What a nanobody needs to hold a cysteine-rich CPCC domain

The target is a cysteine-rich CPCC domain-containing protein from Gammaproteobacteria, and the sequence shown may be only one domain of it. The binder is a nanobody, and residues are numbered sequentially along each chain as shown, not by an antibody numbering scheme.

Target sequence: MVKDNKIMDRFVSMEKHGCPICGYSDITVLDDFNLTTYEICECCGSESGVEYDQYSTPEAITKVRNEWVVEKRCEWWGDKSSIPKDWVPYSQMKSAGIKVPNRD
Starting nanobody: DVQLVESGGGVVQPGGSLRLSCVASGYTVSSLGGGWYRQAPGKEREKVAHIELDGKTLYADSAKGRFTISRDESKNTVYLQMNSLRPEDTAAYYCRAYNSALHTLYWGQGTLVTVSS

This is the structural model for those sequences.
Amino acid sequence: MVKDNKIMDRFVSMEKHGCPICGYSDITVLDDFNLTTYEICECCGSESGVEYDQYSTPEAITKVRNEWVVEKRCEWWGDKSSIPKDWVPYSQMKSAGIKVPNRD
Amino acid sequence: DVQLVESGGGVVQPGGSLRLSCVASGYTVSSLGGGWYRQAPGKEREKVAHIELDGKTLYADSAKGRFTISRDESKNTVYLQMNSLRPEDTAAYYCRAYNSALHTLYWGQGTLVTVSS
């Protein structure tokens, strides 16, 4: 086990695929050069390079997520016809390894 | 040097239509992800519509069914057709283009849309 990974883990690049805010899987947020793609997540409306970037701290990501979860009530941002079958926002976040803030 | 020029804004009555154009120069739209944003007085800039490099279109919920984004590569232009306009659509509209090869965003200077009775 590499104990120094805890410090480096706070600065490890986010995953290139999947929305770091809401866990929606059908988005590429970083390119092969680890640069933001400026793609907009259909689910939460967050944009790579605007609401967050490859250097965003976990705290910054959580702030953006709390806005979507608390203020927007997990509303699908994009075209409602694009909502996946049986979509449940909390299950999507859980499947992506996201700890859900302020859940009742 | 890339330049985006918006046109097509104006004053219309509720229920009216406008077509916004964003002409790119110094850059080929075939390499564009592009989109339209708007900012009403006293509000934050918000996403309206986006077209990805592969042609996939995305719309904010407030725009769906009323607005259509498209591009014409032969004219190096991205369009926003706005139908059934409402007073809350009143804003400055900005086009934005992303050059993926250069990893660079470009913004237009904006075109004003006013919807009032």

Every structure here is a computer model, and every verdict on binding is a prediction made by scoring those models, not a laboratory measurement.

How does a design with T57I in CDR2 and A101E in CDR3 bind the target compared with the starting nanobody, which is the first running best? It is predicted to bind much more tightly, and it becomes the running best. Neither position has a steady contact with the target, before or after. The one recorded gain is nearby: the binder's E52 now hydrogen-bonds through its side chain to the backbone of the target's I40. The contacts do not otherwise explain so large a change, and the two mutations are not separated, so neither can take the credit.

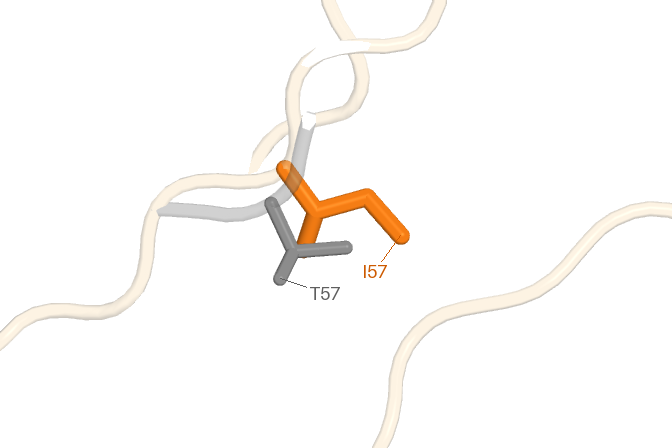
Close-up of T57I, with the old side chain in gray and the new one in orange; target residues would be blue, but none is close enough to be drawn. The close-ups each come from a single predicted structure, whose polar contacts are dashed; only those that persist from model to model count as bonds in the text.

Now take four mutations together: L58H in CDR2, with R96K, Y98L and L105S in CDR3. Is this design predicted to be the better binder? No, it is predicted to be far worse, and the running best stays. In the running best, L58 rests against the target's I40 and E42, R96 forms a salt bridge with E47, and Y98 and L105 both lie on the target's Y38, with Y98 also hydrogen-bonding to the backbone of T36. The model of the variant gives no trustworthy placement, so its new contacts cannot be read. A likely reason is that the set removes greasy and aromatic surface at several contact points at once, though no single mutation can be blamed.

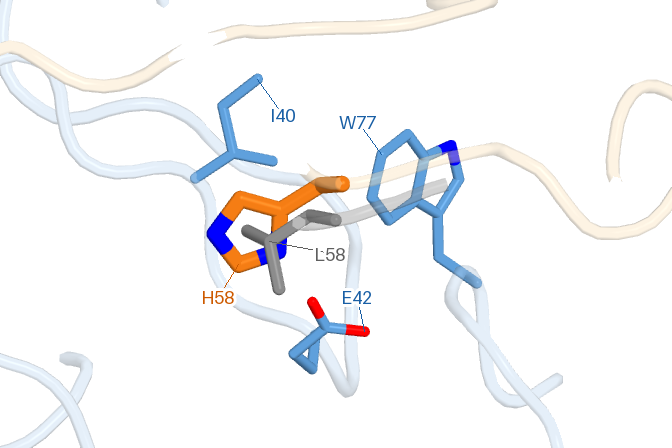
Close-up of L58H, with the target's I40, E42 and W77.

L105A changes one CDR3 residue and nothing else. Gain, loss or neutral for binding? A loss, by prediction, so the running best is unchanged. The leucine sits against the ring of the target's Y38. Alanine still touches that ring, but the nearby Y98 loses its hydrogen bond to the backbone of T36. The likely reason is size: alanine has less greasy surface to offer the tyrosine.

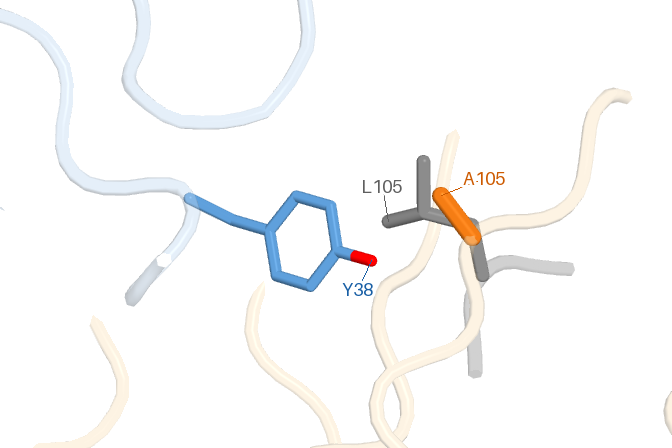
Close-up of L105A, with the target's Y38.

How does a design with E52R in CDR2 and L105I in CDR3 compare with the running best? It is predicted to bind more weakly, and it is not carried forward. That may surprise, because E52 sits close to the target's E39, a like charge, while R52 forms salt bridges with D26 and E39 and hydrogen-bonds to the backbone of D26. The side chain's hydrogen bond to the backbone of I40 is lost, yet the backbone of L53 gains one to E39, and R96 gains one to the backbone of Y38. I105 still touches Y38. The contacts do not account for the loss, and the pair leaves open which mutation costs more.

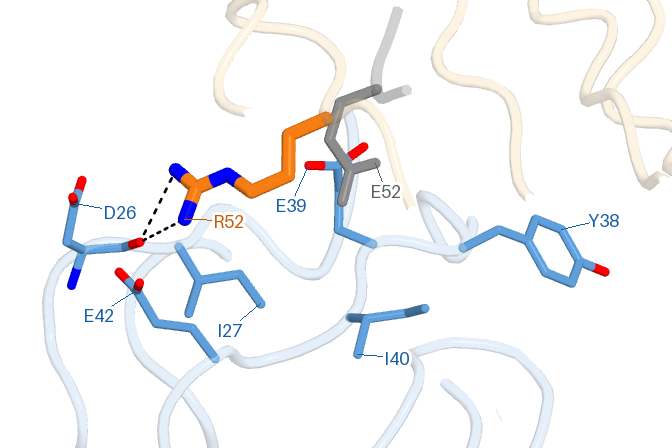
Close-up of E52R, with the target's D26, I27, Y38, E39, I40 and E42.

Consider K56R in CDR2 together with Y98L, H103N and L105Y in CDR3. Is this the better binder? No, the prediction is far worse, and the running best holds. Before the change, K56 forms salt bridges with the target's D26 and E42, Y98 and L105 lie on Y38, and H103 nestles against L35 and Y38 while hydrogen-bonding to T36. Afterwards the model does not settle on a reliable arrangement, so the fate of these contacts is unknown. K56R keeps the positive charge, so the trouble may lie more with the three CDR3 changes, but the set does not prove it.

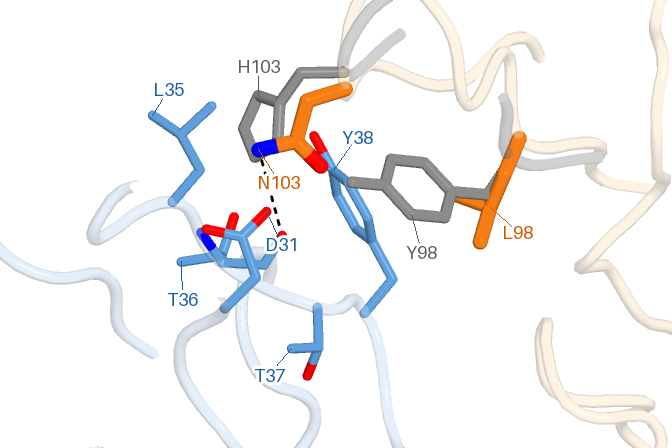
Close-up of H103N and Y98L, with the target's D31, L35, T36, T37 and Y38.

L58W, alone in CDR2, swaps a mid-sized greasy side chain for a large aromatic one. Gain, loss or neutral? A large predicted loss, and the running best stays as it was. L58 lies against the target's I40 and E42. With tryptophan there, the modelled complex is too uncertain to give readable contacts. Both side chains are greasy, so size is the likelier problem: the space beside I40 and E42 may be too small for so bulky a ring system.

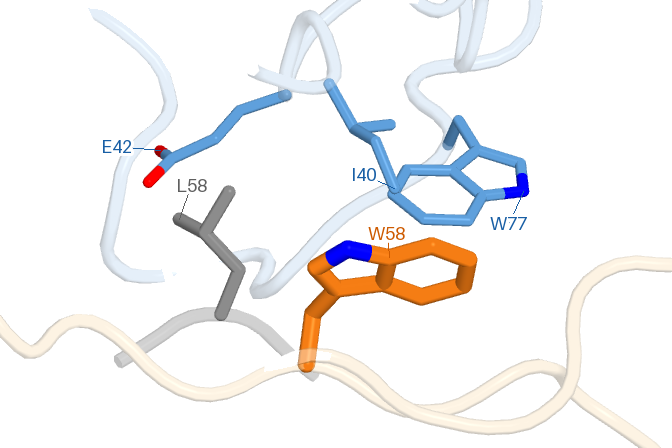
Close-up of L58W, with the target's I40, E42 and W77.

E52R returns, this time with L105 left alone and with D54S in CDR2 and N99L and L102T in CDR3. How does this design bind compared with the running best? More tightly, according to the prediction, and it becomes the new running best. R52 forms a salt bridge with the target's E39, lies along it, and hydrogen-bonds to the backbone of both D26 and I40. The other three positions have no steady contact before or after. Replacing a negative charge beside E39 with a positive one is a plausible source of the gain, but the four mutations came together and the share of each is unknown.

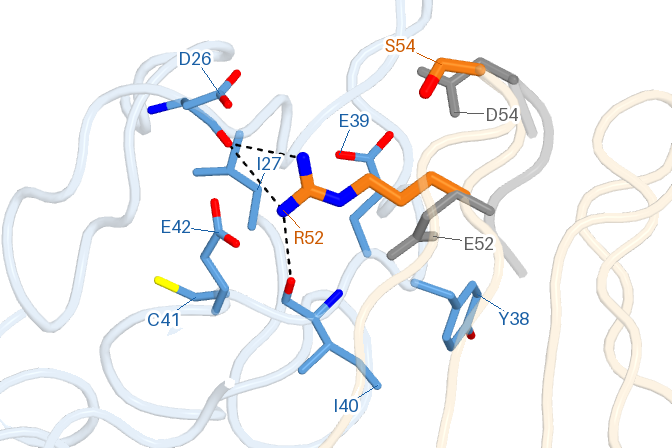
Close-up of E52R and D54S, with the target's D26, I27, Y38, E39, I40, C41 and E42.

G34L is a single mutation in CDR1, at a position with no steady contact with the target. Is it predicted to be the better binder? Yes, better, and it is carried forward as the running best. The new leucine does not make a steady contact either, and L58 even loses its touch on the target's I40, though it keeps E42. The contacts therefore do not explain the gain. One possibility is that leucine makes the loop less flexible than glycine does, helping the binder hold its shape.

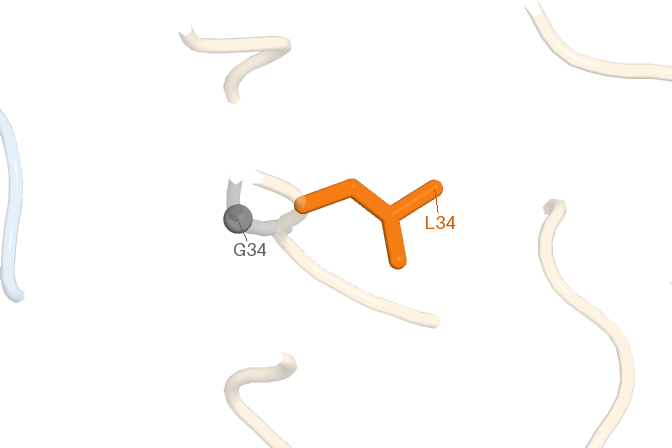
Close-up of G34L, with no target residue close enough to be drawn.

Next, R52L in CDR2 is paired with L105F in CDR3. Gain, loss or neutral? A large loss is predicted, and the running best remains. L52 still rests on the target's E39 and I40, but the salt bridge with E39 and the hydrogen bonds to the backbone of D26 and I40 are gone. F105 touches V50 as well as Y38, and L58 regains I40. Elsewhere K56 loses its salt bridge with D26, Y59 its backbone pairing with D79, and H103 its hydrogen bond to the backbone of T36. Losing a positive charge beside acidic residues probably hurts, though L105F may contribute too.

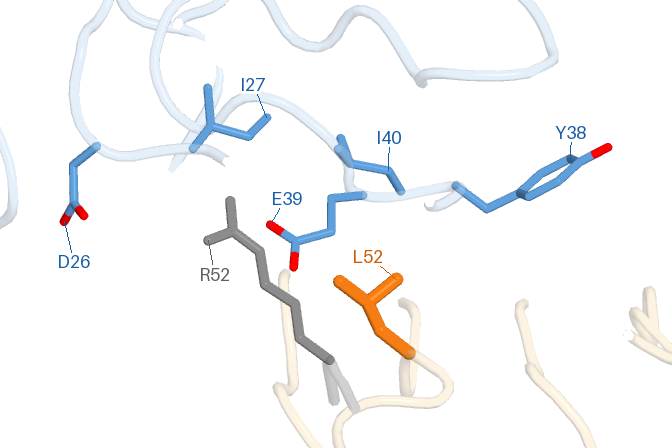
Close-up of R52L, with the target's D26, I27, Y38, E39 and I40.

Y98G strips the side chain from one CDR3 tyrosine and changes nothing else. How does it bind compared with the running best? Much more weakly, the prediction says, so it is dropped. Y98 lies on the target's Y38 and hydrogen-bonds to the backbone of T36; G98 only grazes Y38. Some contacts appear in compensation: S100 hydrogen-bonds to the backbone of T36, the backbone of H103 bonds to Y38, and L58 touches I40. H103, however, loses its packing on Y38 and its side-chain bond to the backbone of T36. The simplest reading is that the lost aromatic ring is not replaced.

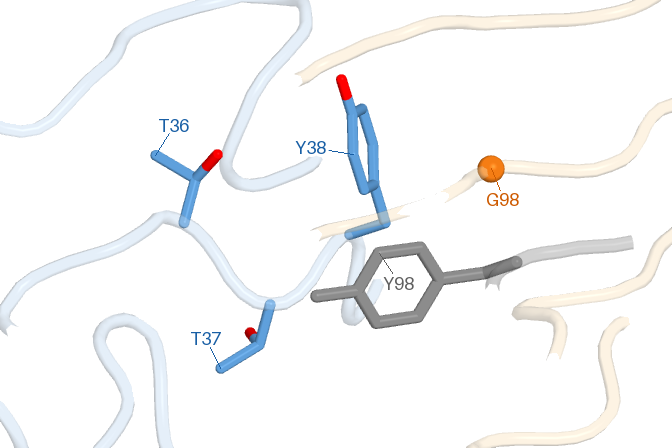
Close-up of Y98G, with the target's T36, T37 and Y38.

Four mutations come next: G33A in CDR1, R52E and L58I in CDR2, and E101L in CDR3. Is this design predicted to be the better binder? No, far worse, and the running best stands. G33 and E101 have no steady contact in the running best, whereas R52 holds the target's E39 and L58 lies against E42. No dependable pose emerges for the variant. R52E puts a negative charge back beside E39, and repulsion there is a reasonable suspect, but the set does not isolate it.

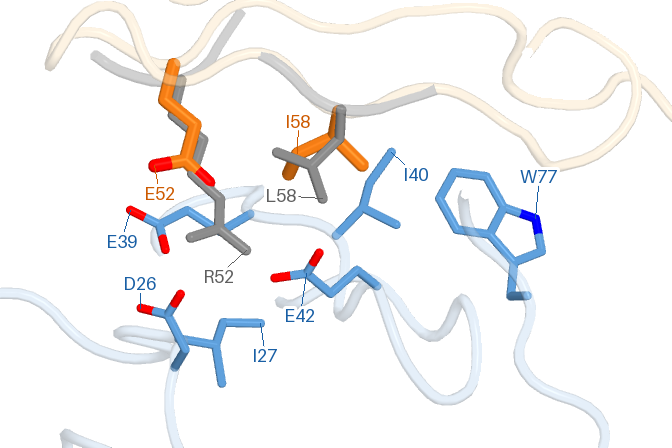
Close-up of R52E and L58I, the variant laid onto the earlier design's pose, with the target's D26, I27, E39, I40, E42 and W77.

R52M and L58I both fall in CDR2. Gain, loss or neutral for binding? A predicted loss, so neither is kept. M52 lies against the target's E39 and I40 but has no charge to pair with E39, and the hydrogen bonds to the backbone of D26 and I40 disappear. I58 keeps E42 and adds W77. The extra contact does not rescue the design, and the missing charge at position 52 is the likelier cost, with the caveat that the two mutations were made together.

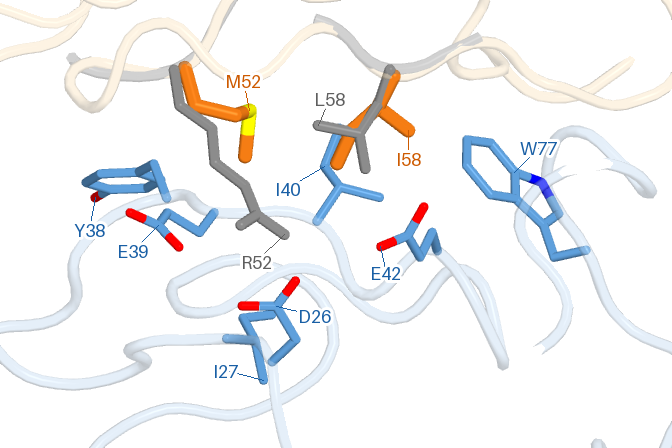
Close-up of R52M and L58I, with the target's D26, I27, Y38, E39, I40, E42 and W77.

How does the design compare when L34G, I57T and E101A restore three starting residues and R52N is added? It is predicted to bind much more weakly, and the running best is kept. The three restored positions make no steady contact either way. N52 still touches the target's E39 but loses the salt bridge and both backbone hydrogen bonds. H50 gains a hydrogen bond to the backbone of Y38, the backbone of L53 gains one to E39, and Y98 reaches T37, while D61 loses its hydrogen bond to the backbone of K80. Asparagine is polar but uncharged, which may explain part of the loss; the rest cannot be divided up.

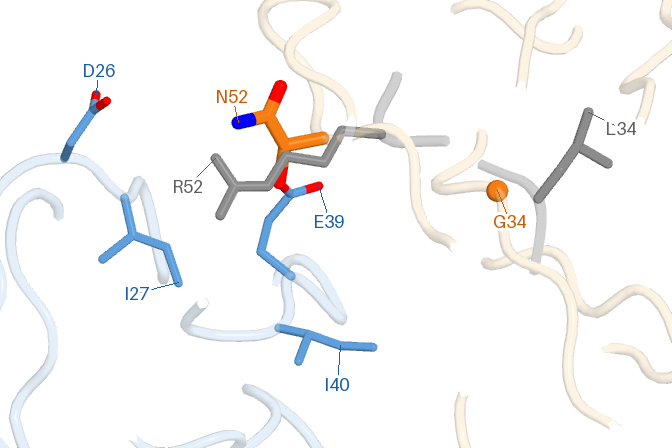
Close-up of R52N and L34G, with the target's D26, I27, E39 and I40.

R52N and I57T appear again, now with T28P and G33P in CDR1. Is this the better binder? No, it is predicted to be far worse, and nothing is carried forward. P28 makes no steady contact, and P33 just brushes the target's T37 and E39. N52 again lacks the salt bridge to E39. K47 gains a salt bridge with E47, and L53 touches T37 and bonds through its backbone to E39, but D61 loses its hydrogen bond to the backbone of K80 and H103 its own to the backbone of T36. Two prolines may also stiffen CDR1 in an unhelpful shape, though that is not isolated.

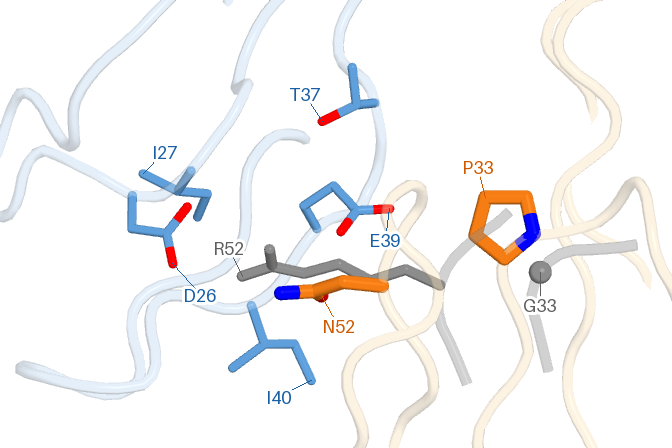
Close-up of R52N and G33P, with the target's D26, I27, T37, E39 and I40.

Now L58I and Y59Q in CDR2 join Y98F and H103K in CDR3. Gain, loss or neutral? A large loss, as predicted, and the running best is unchanged. In the running best, Y59 pairs backbone to backbone with the target's D79, Y98 hydrogen-bonds to the backbone of T36, and H103 touches L35 and Y38 and bonds to T36. The variant's pose is too unsure to show what survives. Y98F keeps the ring but removes the hydroxyl, so a lost hydrogen bond may matter, alongside three other possible causes.

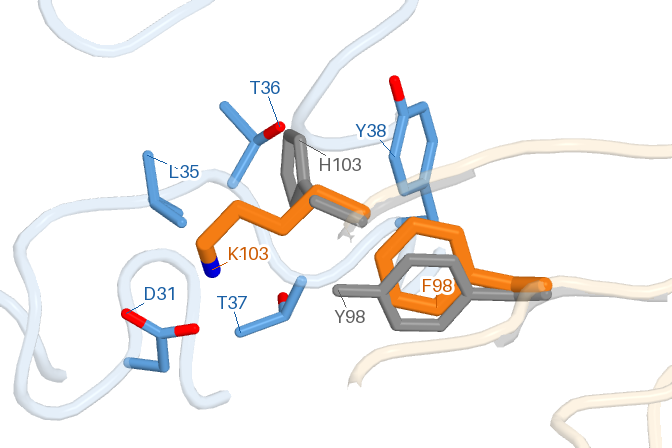
Close-up of H103K and Y98F, the variant laid onto the earlier design's pose, with the target's D31, L35, T36, T37 and Y38.

L58Q and Y59F are neighbors in CDR2. How does this pair bind compared with the running best? Much more weakly, by prediction, and it is set aside. Q58 does form hydrogen bonds, to the target's E42 and to the backbone of I40, but K56 loses its salt bridge with E42. F59 grazes W77, G78 and D79 without the former backbone pairing to D79, and D61 loses its hydrogen bond to the backbone of K80 and comes near the like-charged E75. The new bonds apparently do not repay the lost ones, and the pair does not show which mutation does the damage.

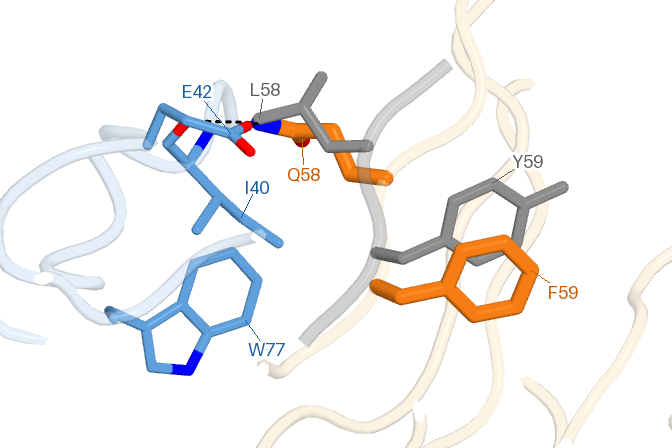
Close-up of L58Q and Y59F, with the target's I40, E42 and W77.

L105M, alone in CDR3, exchanges one greasy side chain for another of similar size. Is it predicted to be the better binder? No, far worse, and the running best stays in place. M105 still lies on the target's Y38, just as L105 does, and no other contact is recorded as changing. The contacts do not explain the size of the drop. Perhaps methionine's more flexible chain settles less well against the ring.

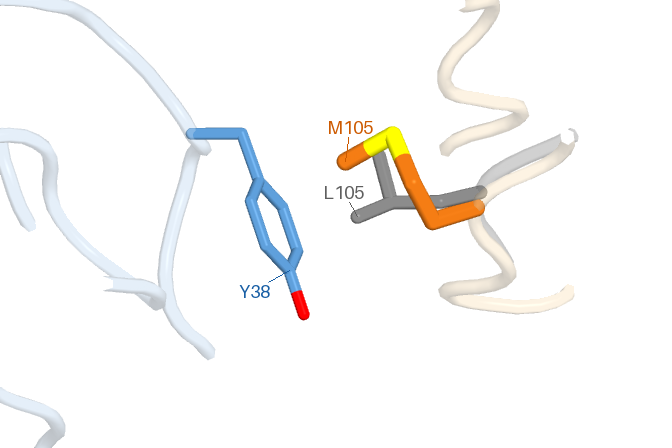
Close-up of L105M, with the target's Y38.

The overall best is therefore the design that took up G34L. It carries seven mutations relative to the start: G34L, E52R, D54S, T57I, N99L, A101E and L102T. It is predicted to bind far more tightly than the starting nanobody.

Final nanobody: DVQLVESGGGVVQPGGSLRLSCVASGYTVSSLGLGWYRQAPGKEREKVAHIRLSGKILYADSAKGRFTISRDESKNTVYLQMNSLRPEDTAAYYCRAYLSETHTLYWGQGTLVTVSS

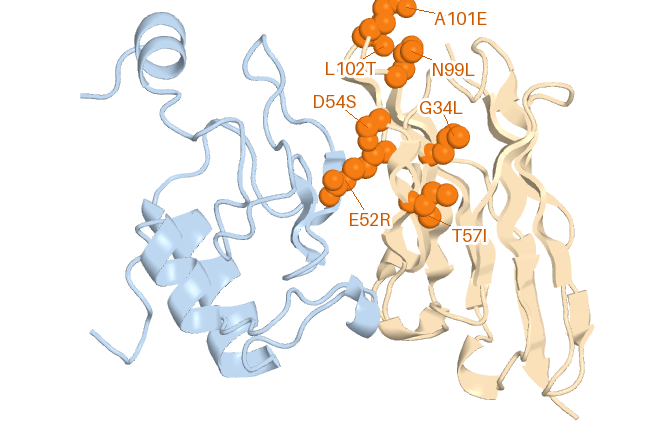
The whole final complex, with the target in pale blue, the binder in pale orange, and the side chains that differ from the start as orange spheres.

What does this target want from a binder? The predictions favor positive charge facing its acidic residues. In the final model, K47 pairs with E51, R52 with E39, K56 with D26 and E42, K64 with D79, and R96 with E47. Position 52 is the best tested: designs that replace its arginine with leucine, methionine, asparagine or glutamate are all predicted to be weaker, though always with other mutations alongside. The target's K80 is the exception to the acidic pattern, and there the binder's negative D61 fits.

The target's Y38 wants greasy and aromatic company. Y98 should stay a tyrosine: glycine alone is predicted to cost a great deal, and leucine and phenylalanine appear only in weaker designs. L105 should stay a leucine, since alanine and methionine each lose on their own, and the isoleucine, phenylalanine, serine and tyrosine versions lose in company. H103, beside L35, T36 and Y38, is best left alone, as asparagine and lysine occur only in losing sets.

At L58, beside E42, the predictions favor keeping leucine. Tryptophan alone is heavily penalized, and histidine, glutamine and isoleucine appear only in losing combinations. Y59, which pairs with D79 through its backbone, also has no successful replacement.

Finally, residues that do not touch the target can still matter. G34L is predicted to help by itself, and T57I with A101E helps as a pair, for reasons the contacts do not reveal. What to avoid, then, is negative charge near E39, oversized side chains at position 58, and trimming the residues that cover Y38. A new contact is also not proof of a better design: several variants here gain contacts and are still predicted to bind more weakly.